# Fitting a nanobody to the loops of Der f 2

How does a binder grip a surface where greasy side chains, charges and exposed backbone lie side by side? This site on the house dust mite allergen Der f 2 is mostly loops, and a nanobody must cover its isoleucines and prolines while leaving nearby polar groups with partners or with water.

The target sequence: DQVDVKDCANNEIKKVMVDGCHGSDPCIIHRGKPFTLEALFDANQNTKTAKIEIKASLDGLEIDVPGIDTNACHFMKCPLVKGQQYDIKYTWNVPKIAPKSENVVVTVKLIGDNGVLACAIATHGKIRD

The starting nanobody: EVQLVESGGGVVQPGGSLRLSCAASGFTSSDLYDYWYRQAAGIERELIAYISSDDRPKYVDSVKGRFTISRDNSENTMYLQMNSLRAEDTGLYYCARLEQFYYEGSSGPEYYDHWGQGTLVTVSS

Numbering runs sequentially along each chain, following no antibody scheme. Every structure and outcome here comes from a model's prediction, not from an experiment.

At the start, binder Y35, Y37, A96, D113 and W115 surround target I97. Binder Y33, Y50 and L98 cover target I63, D64 and P66, while binder E44 pairs with target K100. Every swap below is in the binder, and each design is built on and compared with the reference, the best design so far.

## The far end of CDR3

How does Y111→N + D113→G alter the interaction, given that Y111 lies against target G67, N93 and P95 and hydrogen-bonds to the backbone of N93 and V94, while D113 rests on target I97?

The predicted interaction is enhanced, and this design becomes the reference. N111 keeps the bond to target N93, and G113 only grazes I97. Removing a carboxylate from beside a hydrophobic side chain may help, though neither swap can be credited alone.

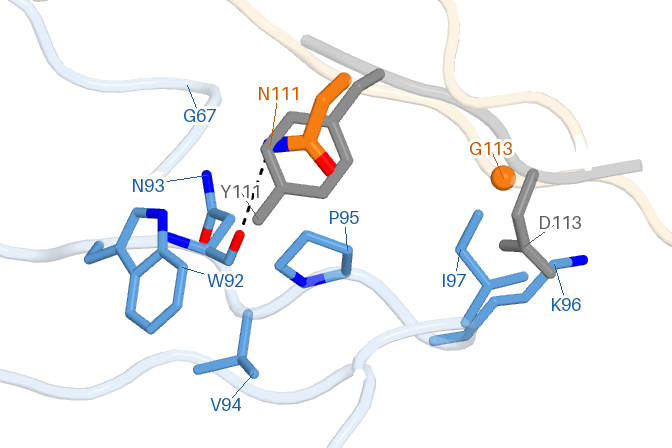
Y111→N + D113→G, with old side chains gray, new ones orange, and target G67 and W92 through I97 blue. These views use one predicted model apiece and draw its polar contacts as dashes; the text counts only contacts that most of the models share.

Does H114→M, at a position that just brushes target I97, give a binder at least as good as the reference?

Yes, it is predicted to roughly match it, so the reference stays. Methionine makes equally little contact, which suggests that this side chain contributes little to the interface.

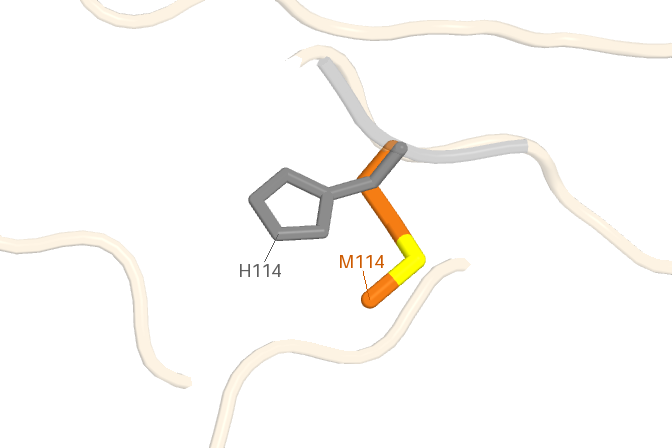
H114→M, with no target residue near enough to be drawn.

Binder S107 sits against target F75. Would you keep S107→P or drop it?

Keep it; predicted binding improves, and this is the new reference. P107 lies across target G67, I68 and D69. Binder S106 gains a hydrogen bond to target D69, and binder Y112 pairs backbone to backbone with target K96. Proline restricts the chain, so it may hold CDR3 in a shape that suits both target loops.

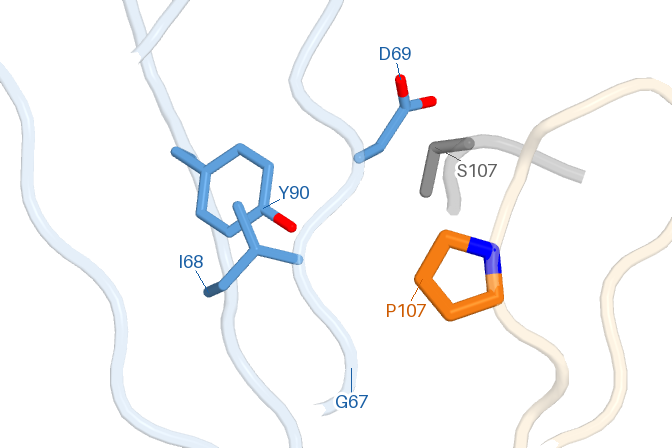
S107→P beside target G67, I68, D69 and Y90, with the old binder laid onto the new pose.

## The aromatic side chains and their neighbours

In CDR1, Y33 covers target D64 and P66, and in CDR2, R56 forms a salt bridge with that same D64. Would Y33→W + R56→T make binding worse or better?

Neither, by prediction, and the reference is unchanged. W33 covers the same residues, while T56 has no lasting contact. Either the salt bridge is dispensable or the larger ring makes up for it.

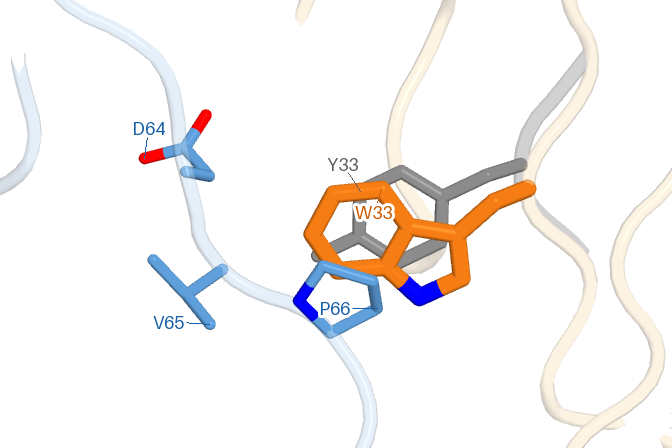
Y33→W, from the paired swap, beside target D64, V65 and P66.

Would Y33→W alone, replacing the ring over target D64 and P66, disrupt binding?

No, modelled binding looks undisturbed, and Y33 stays. Both rings reach the same partners. Since the outcome is similar with or without binder R56, its salt bridge probably adds little.

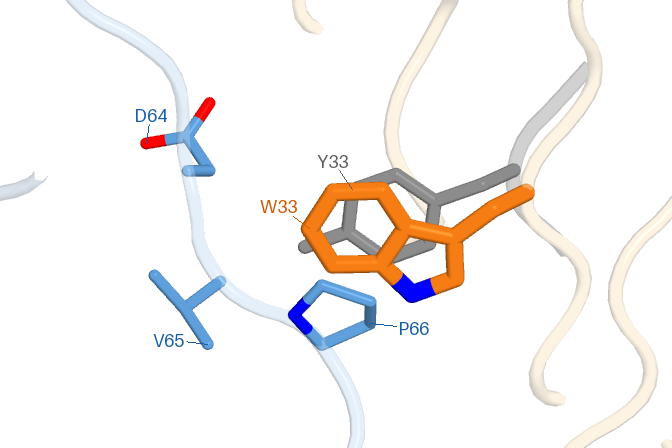
Y33→W on its own beside target D64, V65 and P66.

Binder Y35 presses on target I97, and Y102 in CDR3 skims target G67 and I68. What does Y35→V + Y102→M do to the interaction?

The predicted interaction is greatly diminished. The model cannot place this binder reliably, so there are no new contacts to read. Valine may be too short to wall in target I97, but the swap at 102 could share the blame.

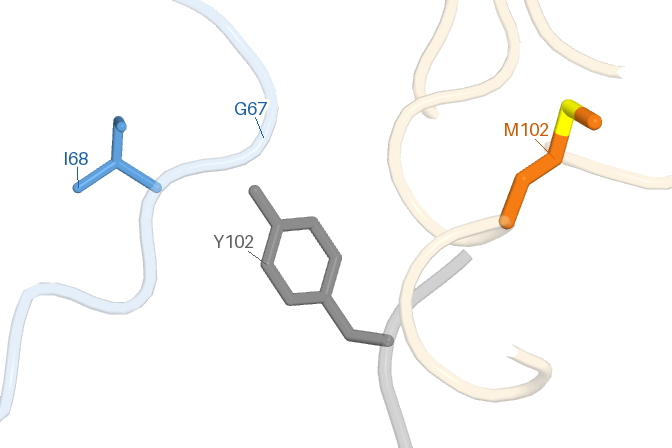
Y102→M near target G67 and I68, with the variant laid onto the earlier design's pose.

Binder Y50 lies on target I63 and D64, hydrogen-bonding to both the backbone and side chain of D64, while binder L98 meets target P66 and P95. Does Y50→D + L98→F hold level with the reference?

No, it is predicted to fall far short. F98 still meets both prolines, but D50 scarcely reaches target E62 and I63, and binder D54 ends up near the like-charged target D64. Trading a ring for an acid beside an acidic patch is the likely cost, although F98 is not tested separately.

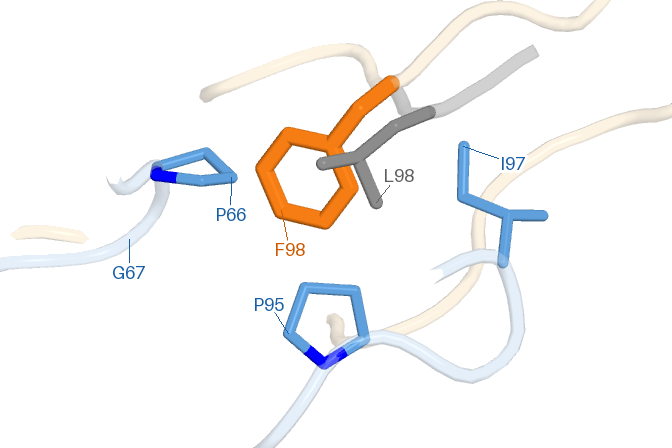
L98→F among target P66, G67, P95 and I97.

Is Y102→Q, which replaces a ring only lightly touching target G67 and I68, one to keep or to drop?

Drop it; computed binding suffers. Q102 finds no consistent partner, and binder S106 loses its bond to target D69. The ring may support the shape of CDR3 more than its faint contacts suggest.

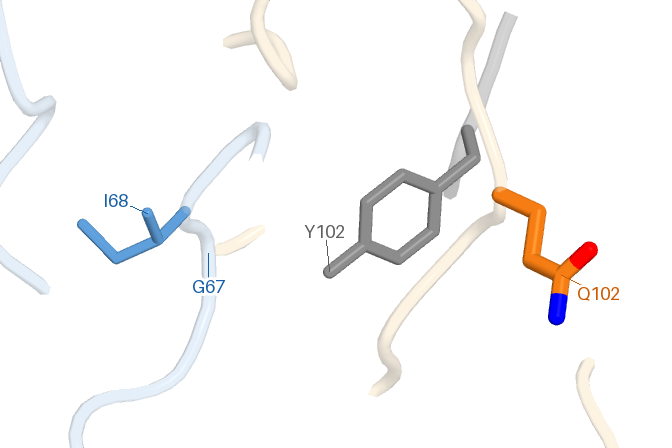
Y102→Q beside target G67 and I68.

With Y50 holding target I63 and D64, and S106 bonded to target D69, would Y50→P + S106→I make the binder worse or better?

Worse, the model predicts. P50 contacts target L61 and I63, and I106 reaches target H74, but neither side chain can supply the old hydrogen bonds. The new nonpolar contacts apparently do not repay that loss, and proline may also strain the backbone at 50.

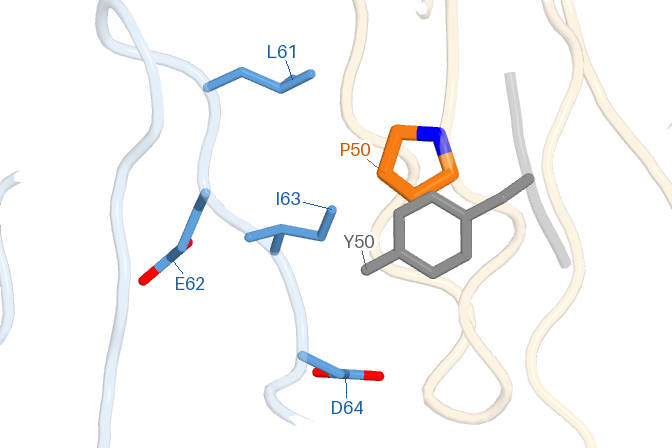
Y50→P alongside target L61, E62, I63 and D64.

## CDR3 and the CDR2 flank

Binder Y112 leans on target K96 and shares a backbone hydrogen bond with it. Would Y112→A disrupt binding?

Yes, predicted binding is weakened. The backbone bond survives, but the side-chain contact goes, and binder S106 and P107 lose their hold on target D69. The ring probably matters by lying along the lysine's hydrocarbon stem, and it may steady the rest of the loop.

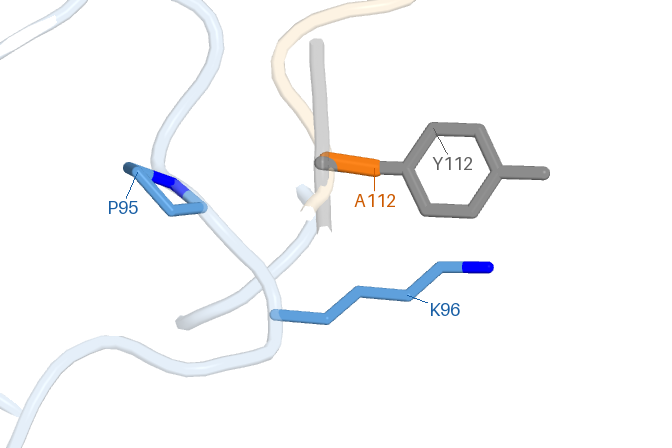
Y112→A next to target P95 and K96.

How does R97→Y + P107→A change the interaction, when binder R97 hardly meets target I97 and P107 spans target G67, I68 and D69?

The computed interaction is sharply diminished. Binder Y97 stays marginal, A107 only grazes target D69 and F75, and hydrogen bonds to target E62, D64 and D69 disappear. This fits the earlier benefit of proline, though the swap at 97 may also disturb the base of CDR3.

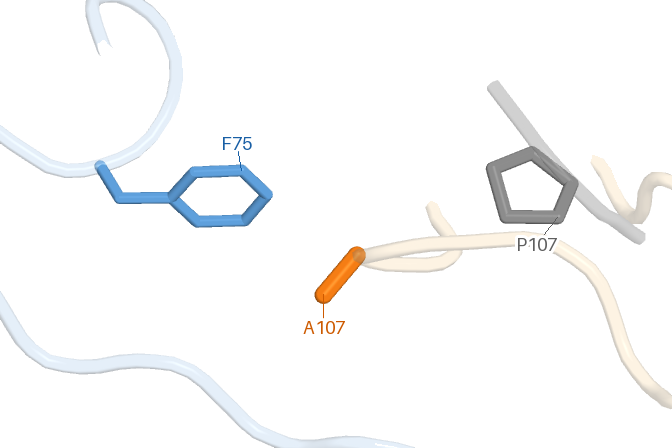
P107→A near target F75, with the old binder laid onto the new pose.

Binder Y112 holds target K96, and G113 sits at the edge of target I97. Is Y112→K + G113→K at least as good as the reference?

No, it falls far short in the prediction, and no trustworthy arrangement of the complex emerges. Plausibly, the added positive charges repel target K96, the ring at 112 is missed, and a long side chain at 113 crowds target I97.

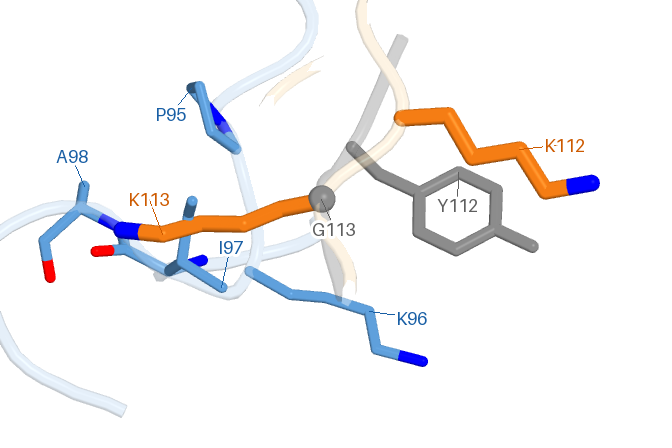
Y112→K + G113→K by target P95 through A98, with the variant laid onto the earlier design's pose.

Would you keep or drop Y102→F + S106→I, where Y102 skims target G67 and I68 and S106 bonds to target D69?

Either way; predicted binding hardly shifts, and the reference stands. F102 settles onto target G67, I68 and D69, while I106 has no regular partner. The tyrosine hydroxyl and the serine's bond both seem expendable, although closer packing by F102 could be offsetting a loss.

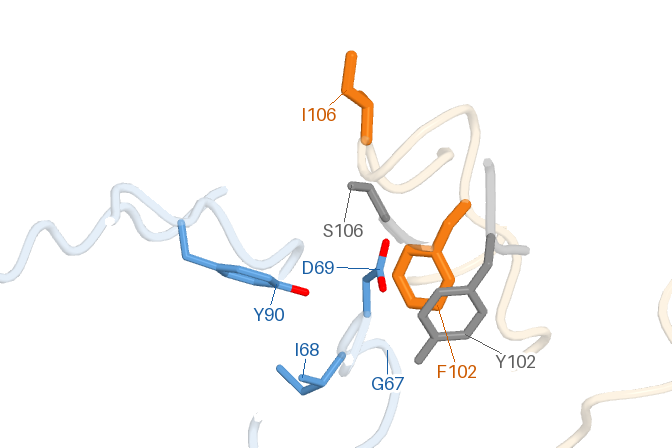
Y102→F + S106→I near target G67, I68, D69 and Y90, with the old binder laid onto the new pose.

In CDR2, S52 is just within reach of target D64, while S106 has its bond to target D69. Would S52→K + S106→L bind worse or better?

Worse, by the computed ranking. K52 rests against target D64 without a salt bridge, and L106 only brushes target D69 and H74. Binder D55 comes close to target D64, and binder K58 loses its backbone bond with target E62. An unfavourable rearrangement of CDR2 may be responsible, but the swaps are not separated.

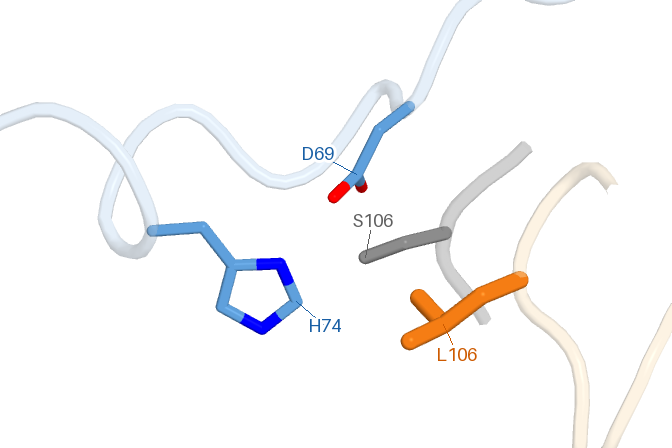
S106→L near target D69 and H74.

Would G113→Y, at the position that grazes target I97, disrupt binding?

Yes, modelled binding is severely disrupted, and the binder has no dependable placement. There may be no room for a ring beside target I97, or the loop may favor a backbone shape that glycine adopts more easily.

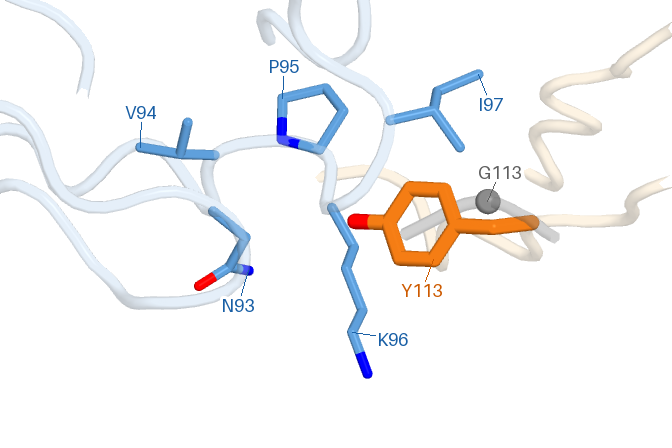
G113→Y beside target N93 through I97.

Binder K58 hydrogen-bonds to the backbone of target E62, and N111 has no stable target contact in the reference. How does K58→A + N111→Y alter the interaction?

The predicted interaction is much diminished. A58 touches target L61, and the restored Y111 regains target G67, N93 and P95. Meanwhile, binder Y112 loses its backbone bond with target K96, and binder S106 its bond to target D69. The ring may pull CDR3 out of register, or the missing lysine may be the greater cost.

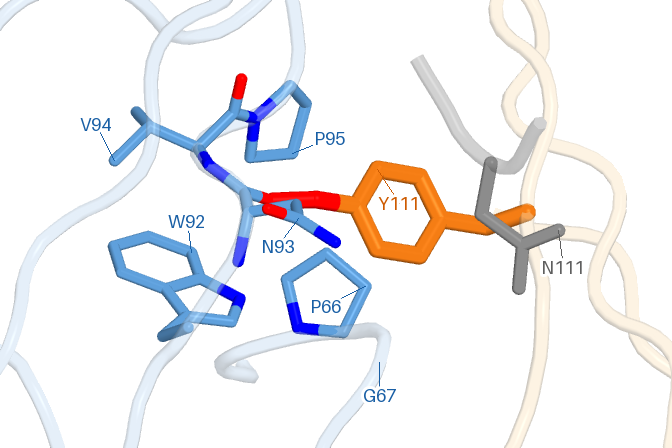
N111→Y among target P66, G67 and W92 through P95.

## The whole interface

The best design in the series carries Y111→N + D113→G + S107→P, and it is predicted to bind far better than the start, with a confidently modelled interface.

Its sequence: EVQLVESGGGVVQPGGSLRLSCAASGFTSSDLYDYWYRQAAGIERELIAYISSDDRPKYVDSVKGRFTISRDNSENTMYLQMNSLRAEDTGLYYCARLEQFYYEGSPGPENYGHWGQGTLVTVSS

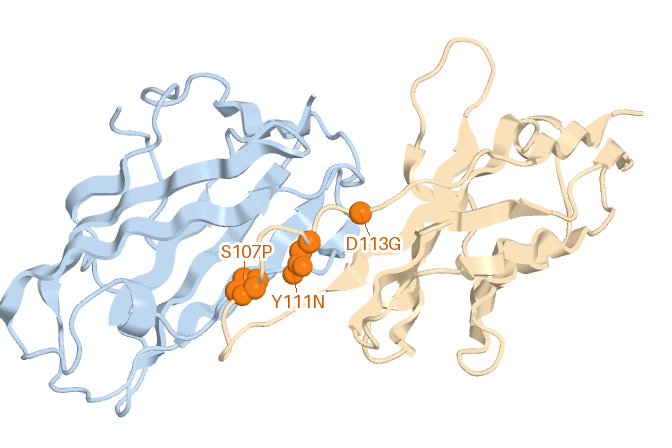
The final complex, with the target pale blue, the binder pale orange and the side chains that differ from the start as orange spheres.

So what does Der f 2 want from a binder? The predictions favor a largely hydrophobic enclosure for target I97, built from binder Y35, Y37, A96 and W115, with glycine at 113 and a ring at 112 against target K96. Binder L47 and E44 meet target P99 and K100, though no swap tests them.

Along the other target segment, the predictions favor tyrosine at binder position 50, which both packs and hydrogen-bonds at target D64, and proline at 107 over target G67 to D69. An aromatic ring suits binder position 102, and tyrosine or tryptophan serves at 33. Binder positions 56 and 114 appear more tolerant.

They disfavor bulk at binder position 113 and the loss of the rings at 102 and 112. With less certainty, because the swaps come in pairs, they also argue against shrinking binder Y35, placing an acid near target D64 or lysines near target K96, and giving up binder K58 while restoring tyrosine at 111.